The target is a pentapeptide repeat family protein from Cyanophyceae.

Target sequence: MTQTIAQCALQGASELLSRYQRGERHFPQSCLEYAFLRGADLRGANLEGSDLHGANLRYANLRGSNLAKADLRCADLRYADLEGACLEGANLRGSLYNHSTCFPVGFDPVTAGMQPFEF

Starting nanobody, numbered sequentially along its chain: QVQLAETGGGLVQPGGARTLSCAASESTSRIRWWGWYRQAPGKPRELVAEININGDTDYGDSLKGRFTISRDNAANTVNLQMNNLAPEDTALYYCNAFVTYRYDASEYWGQGTQVTVSS

Predicted complex (target, then binder):
Amino acid sequence: MTQTIAQCALQGASELLSRYQRGERHFPQSCLEYAFLRGADLRGANLEGSDLHGANLRYANLRGSNLAKADLRCADLRYADLEGACLEGANLRGSLYNHSTCFPVGFDPVTAGMQPFEF
Amino acid sequence: QVQLAETGGGLVQPGGARTLSCAASESTSRIRWWGWYRQAPGKPRELVAEININGDTDYGDSLKGRFTISRDNAANTVNLQMNNLAPEDTALYYCNAFVTYRYDASEYWGQGTQVTVSS
Repeated sequence: MTQTIAQCALQGASELLSRYQRGERHFPQSCLEYAFLRGADLRGANLEGSDLHGANLRYANLRGSNLAKADLRCADLRYADLEGACLEGANLRGSLYNHSTCFPVGFDPVTAGMQPFEF
Repeated sequence: QVQLAETGGGLVQPGGARTLSCAASESTSRIRWWGWYRQAPGKPRELVAEININGDTDYGDSLKGRFTISRDNAANTVNLQMNNLAPEDTALYYCNAFVTYRYDASEYWGQGTQVTVSS
């Protein structure tokens, strides 16, 4: 049921992006709930099991990232690029997408419970 | 449904300051992001500032330091303090809120308030 703050290896968008810019790619189980990641370059990042509930990922580049088991409920993925990303076991219920959102081959946003939101 | 009402626009001298306020029709506890966009004539709408439920902020390019966003949960408002205004800040400023409830997410916009910086 409950996960304490002490279980998060990384907290916040600022820490994530700084470490990514320094060449790190492994950020499993990060605490990124409601994070401002608009336009972020996270290609190839390992975000497995991370908490991205309600995160702003508009225009984010997530190509080839590992989002397996991530919590993406209610996240904003309009214009995001998820091509080649792993979404196995991820929870995307209530998250937003539009016609510009790129998904991995075989991923169906309707079946995943995402909401189309074109603006 | 959330209704957003902007106040504080008007005519301002170069180098001047102005505070915009946006009041929401219902409790801020469901507003995940709250913020401001602007649109100058002939230009696309652009991010000015936004603040999330945790108090984290994000700003449009080159606006951090001159513009400061804050939220007042008791007054049910989000406020934008704008300092050192210049003619290029002339625009229609829109309040924007991203609201979640259970599995649903929605985006709301105000009608906009005009800020005009004299030359």

Every structure and every judgment about binding here comes from computation, not from experiment.

We begin with T100I in the nanobody's CDR3, where threonine rests against the target's C74. The mutation is predicted to improve binding, and this variant becomes the current lead. Isoleucine keeps the same partner, probably giving the cysteine a better nonpolar surface to lie against.

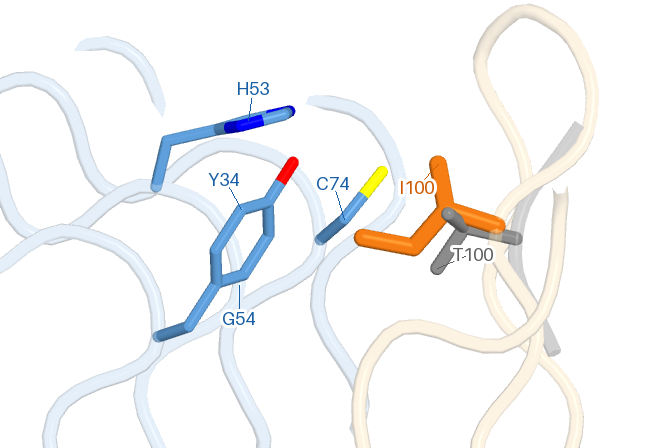
T100I beside target Y34, H53, G54 and C74, with the old side chain gray, the new one orange and target residues blue. In every panel, a dashed line is a polar contact in that particular model; the discussion ignores those that don't recur across predictions.

Nearby, F98P replaces a ring lying against the target's D76 and L96. This is predicted to destabilize the complex severely, so F98 stays. No reliable bound arrangement emerges, but proline may both leave a gap and distort the base of CDR3.

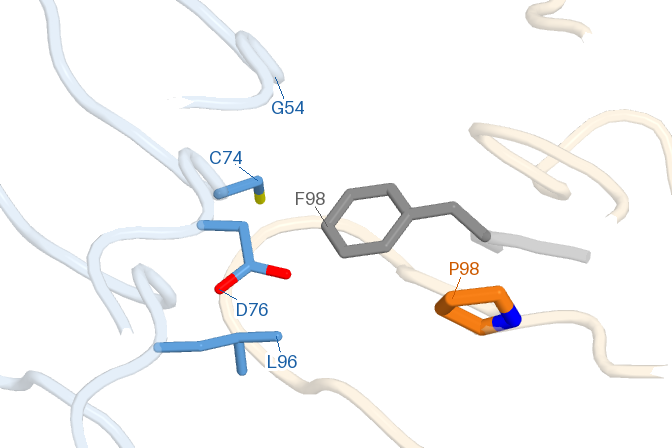
F98P with target G54, C74, D76 and L96.

In CDR1, R32 leans on the target's Y34 and hydrogen bonds to it. With R32Y, predicted binding is essentially unchanged, and the current lead stands. Tyrosine still touches Y34 without the hydrogen bond, which suggests that bond is dispensable.

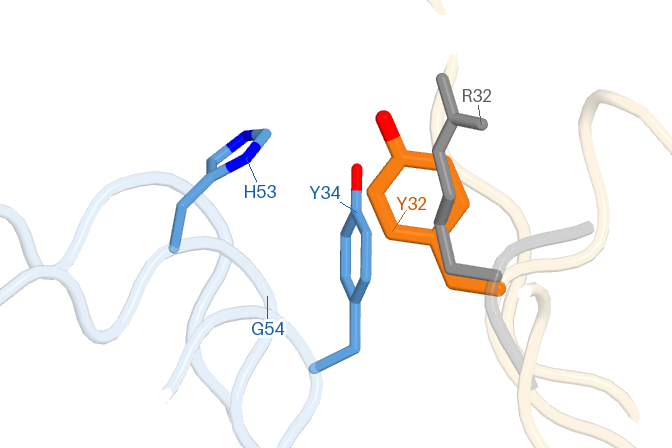
R32Y with target Y34, H53 and G54.

A105N enlarges a CDR3 alanine tucked against the target's C74 and L96. The variant is predicted to impair binding greatly and is dropped. Its placement is uncertain, though a larger, polar amide plausibly fits poorly between these nonpolar neighbors.

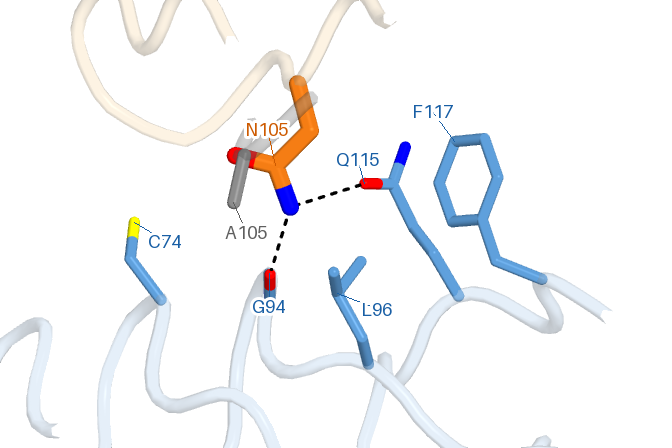
A105N with target C74, G94, L96, Q115 and F117.

W33Y alters a CDR1 tryptophan that spans the target's F36, N56 and D76 and hydrogen bonds to the backbone of G54. It is predicted to destabilize the complex, and we keep the current lead. Of those partners, tyrosine retains only D76. The nanobody's R32 and E50 gain contacts, but CDR2 loses some of its hold on target Y34. The smaller ring apparently cannot bridge the same patch.

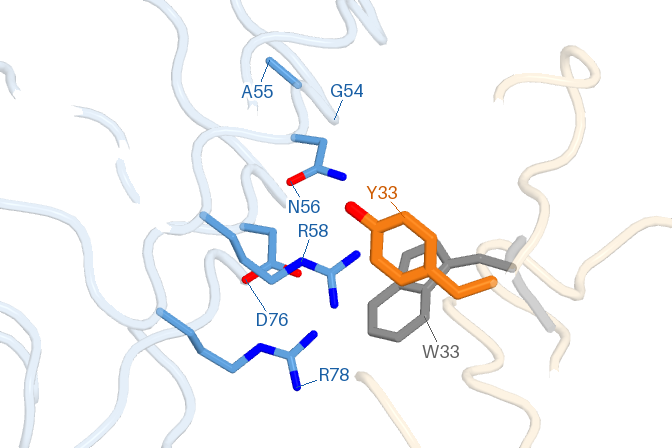
W33Y, with the old binder laid onto the new pose, near target G54, N56, R58 and D76.

Now consider E50W with T57W in CDR2. E50 sits against the target's F36, which T57 only grazes. Together they are predicted to impair binding severely, and neither is kept. There is no dependable bound structure; crowding by the bulky rings is possible, but we cannot blame either alone.

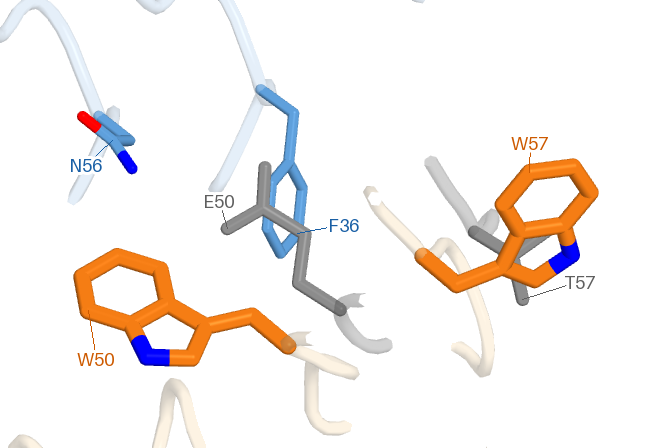
E50W and T57W with target F36 and N56.

Also in CDR2, N52M comes with N54R. N52 touches the target's Y34 and F36 and hydrogen bonds to the Y34 backbone, while N54 just brushes target E33 and Y34. This pair is predicted to destabilize the complex greatly and is discarded. The new contacts are unresolved, although methionine's inability to replace the amide's hydrogen bond may contribute.

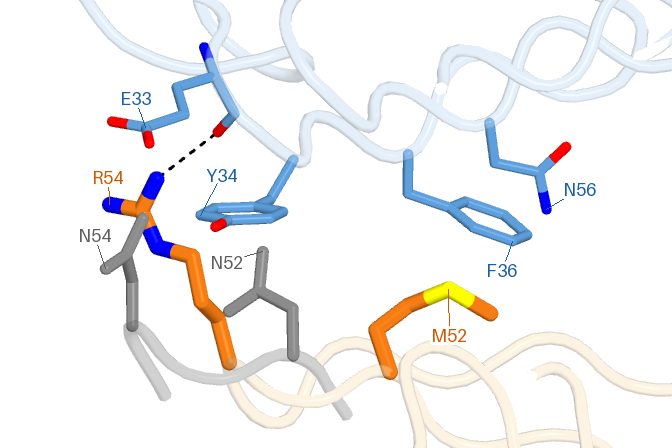
N52M and N54R with target E33, Y34, F36 and N56.

The next variant combines E50D, T57Y and Y103I. E50 and, marginally, T57 meet the target's F36, while Y103 in CDR3 lies along target R93. The combination is predicted to impair binding sharply, leaving the current lead in place. Without a trustworthy placement, the contacts cannot tell us why.

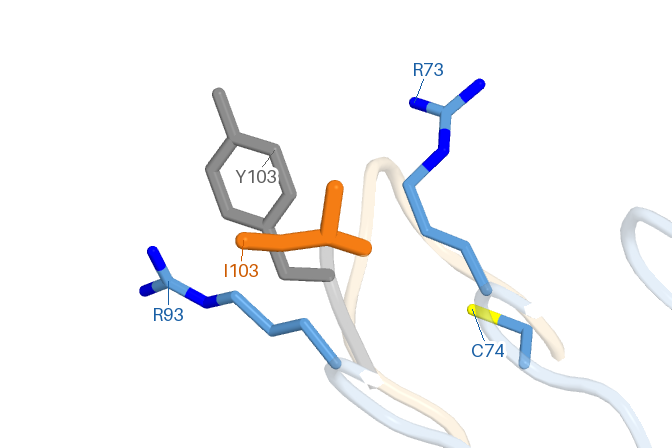
Y103I with target R73, C74 and R93.

W33F, F98I and Y103W together exchange three aromatic residues. On the target, W33 contacts F36, G54, N56 and D76, F98 contacts D76 and L96, and Y103 contacts R93. The variant is predicted to destabilize the complex severely and is set aside. It has no convincing bound arrangement; shrinking both residues beside D76 might hollow out the interface.

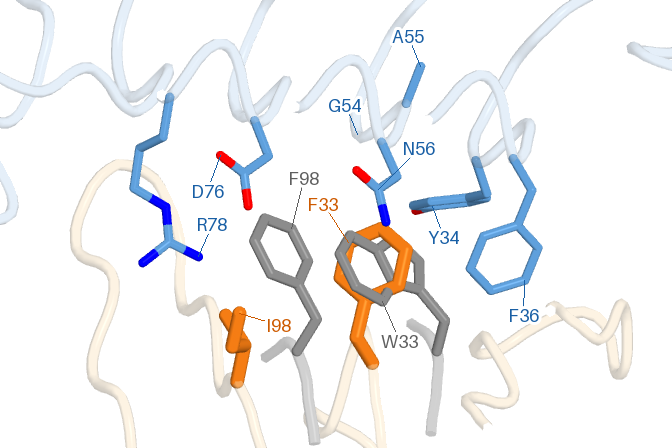
W33F and F98I with target F36, G54, N56, D76 and R78.

D56N removes a CDR2 charge at the fringe of target F36, and its companion F98L replaces the ring against target D76 and L96. These mutations are predicted to impair binding greatly, so neither carries forward. The structure is again uncertain. Leucine may fill the ring's space poorly, but D56N could matter too.

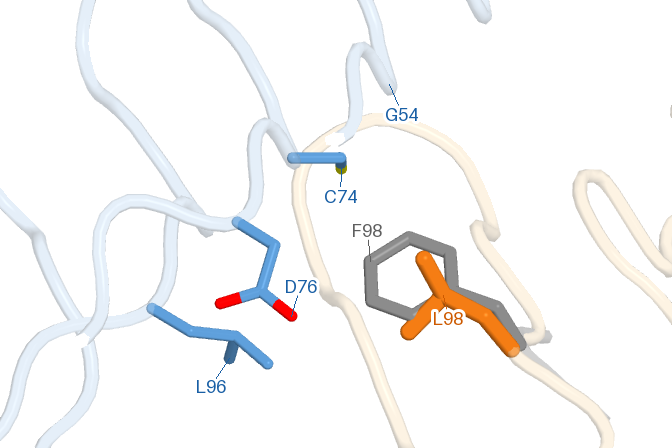
F98L, with the variant laid onto the earlier design's pose, near target G54, C74, D76 and L96.

R32Q returns us to the arginine that touches and hydrogen bonds to the target's Y34. Glutamine is predicted to impair binding and is not adopted. Both interactions survive, so the contacts do not explain the result.

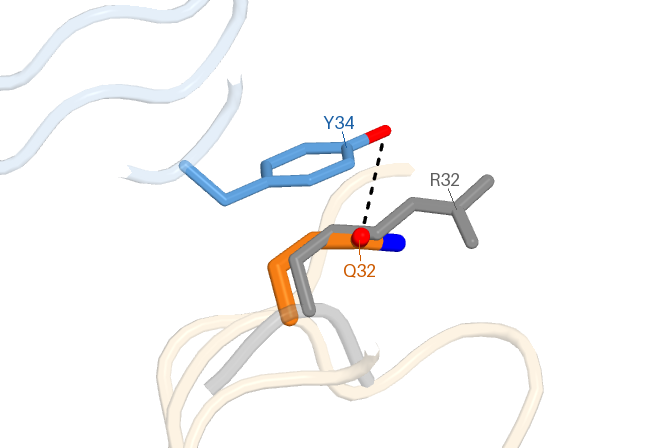
R32Q with target Y34.

Next come W33R and D104R. W33 covers the target's F36, N56 and D76 and bonds to the G54 backbone, while D104 in CDR3 rests on target Q115. The pair is predicted to stabilize the complex and joins T100I in the current lead.

R33 loses the G54 bond but still reaches F36 and N56, and it forms a salt bridge with D76, despite the target's positive R58 and R78 nearby. R104 only skims target C74 and Q115. Elsewhere, the nanobody's R45, D56 and Y59 pick up target F119, F36 and R38, respectively, while CDR3 loses some packing and the salt bridge from E107 to target R58. Long reach ending in a complementary charge makes R33 an appealing explanation, but neither mutation is tested alone.

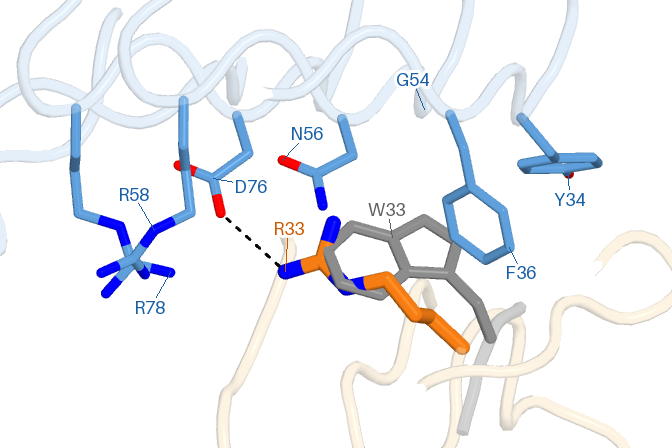
W33R with target F36, G54, N56, R58, D76 and R78.

Next door, R32K shortens the side chain lying on the target's Y34. It is predicted to improve binding, and we carry it forward. Lysine keeps that contact, and the nanobody's F98 regains target D76. Perhaps a slimmer, still positive residue sits more easily beside R33, though the contacts offer little evidence.

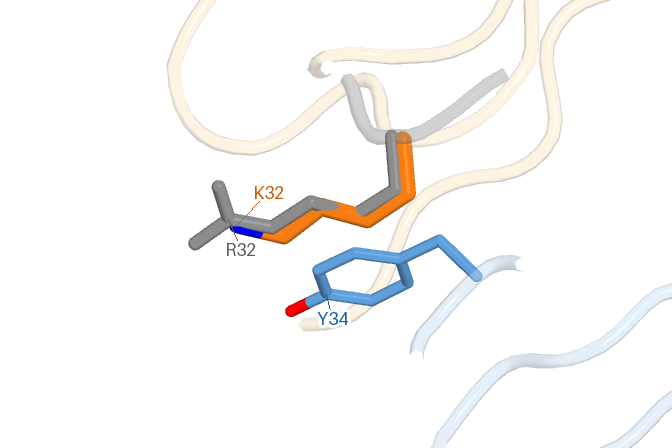
R32K with target Y34.

Within CDR3, we now have F98M, Y103T and S106W. F98 touches the target's D76 and L96, Y103 touches its R93, and S106 has no lasting target partner. This variant is predicted to stabilize the complex and becomes the current lead. M98 keeps L96 but loses D76, T103 keeps R93, W106 finds no steady partner, and A105 loses target C74. These contacts do not account for the gain. Flexible methionine might fit where branched residues do not, or the loop may settle differently as a whole.

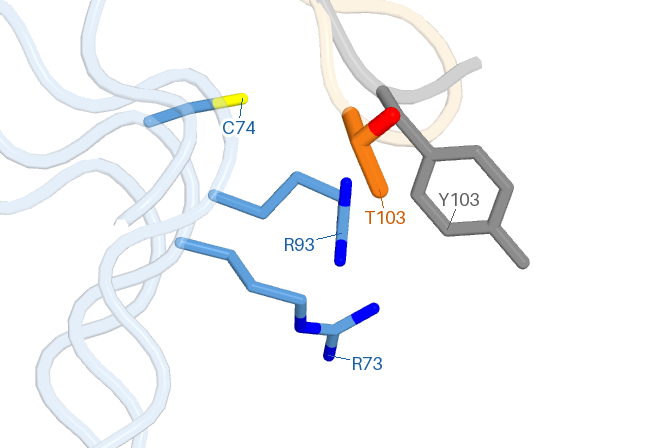
Y103T with target R73, C74 and R93.

T103I and A105P change the threonine against target R93 and the alanine whose backbone hydrogen bonds to target Q115. They are predicted to impair binding severely and are rejected. I103 makes only glancing contacts, and P105 nestles against the target's C74, G94 and L96 but lacks the Q115 bond. Proline has no backbone NH and restricts the loop, which could outweigh its added packing.

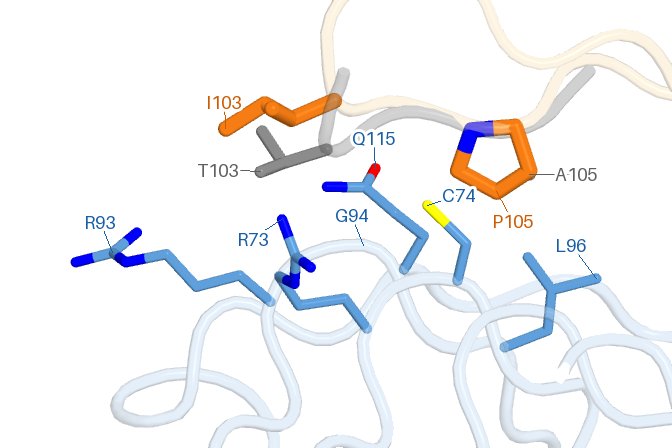
A105P and T103I with target C74, R93, G94, L96 and Q115.

Another variant pairs T103I with Y59F in CDR2. T103 rests on the target's R93, and the backbone of Y59 hydrogen bonds to target R38. The complex is predicted to be about as stable as before, so the current lead remains. Both contacts persist, and a backbone bond should not need tyrosine's hydroxyl. This points toward A105P as the main problem in the previous variant.

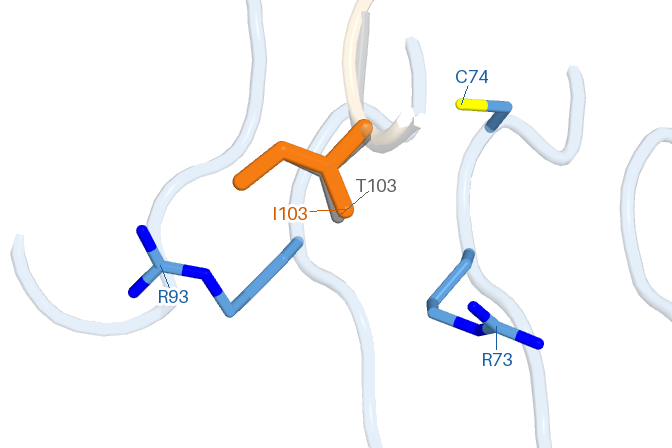
T103I with target R73, C74 and R93.

The best design overall therefore carries R32K, W33R, F98M, T100I, Y103T, D104R and S106W. Together, these mutations are predicted to improve binding greatly over the start, and the interface is modelled with confidence.

Final nanobody: QVQLAETGGGLVQPGGARTLSCAASESTSRIKRWGWYRQAPGKPRELVAEININGDTDYGDSLKGRFTISRDNAANTVNLQMNNLAPEDTALYYCNAMVIYRTRAWEYWGQGTQVTVSS

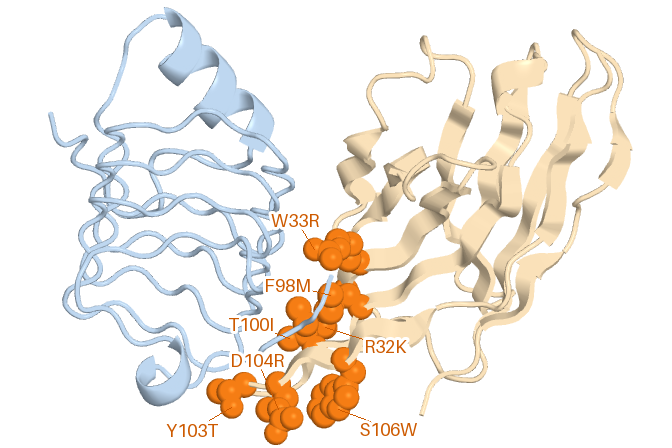
The whole final complex, with the target pale blue, the nanobody pale orange and side chains that differ from the start as orange spheres.

So what does this target want? In CDR1, the predictions favor lysine at 32 against target Y34, and a long side chain at 33 reaching across target F36, N56 and D76. Arginine, introduced alongside R104, does this and adds a salt bridge. In CDR2, they favor keeping the polar E50 and N52, which hydrogen bond to target N56 and the Y34 backbone. The nanobody's I53 adds packing on Y34, while its D58 and the backbone at 59 hold target R38.

In CDR3, the predictions favor nonpolar isoleucine at 100 against target C74, a small alanine at 105 with its backbone available to target Q115, and a retained E107 opposite target R78. Position 98 covers target L96 with phenylalanine or, in company with T103 and W106, methionine, while 103 appears more tolerant. They argue against glutamine at 32, tyrosine at 33, proline at 98 and asparagine or probably proline at 105. Branched residues at 98 and replacements for E50 or N52 also look risky, although that evidence comes only from combined mutations.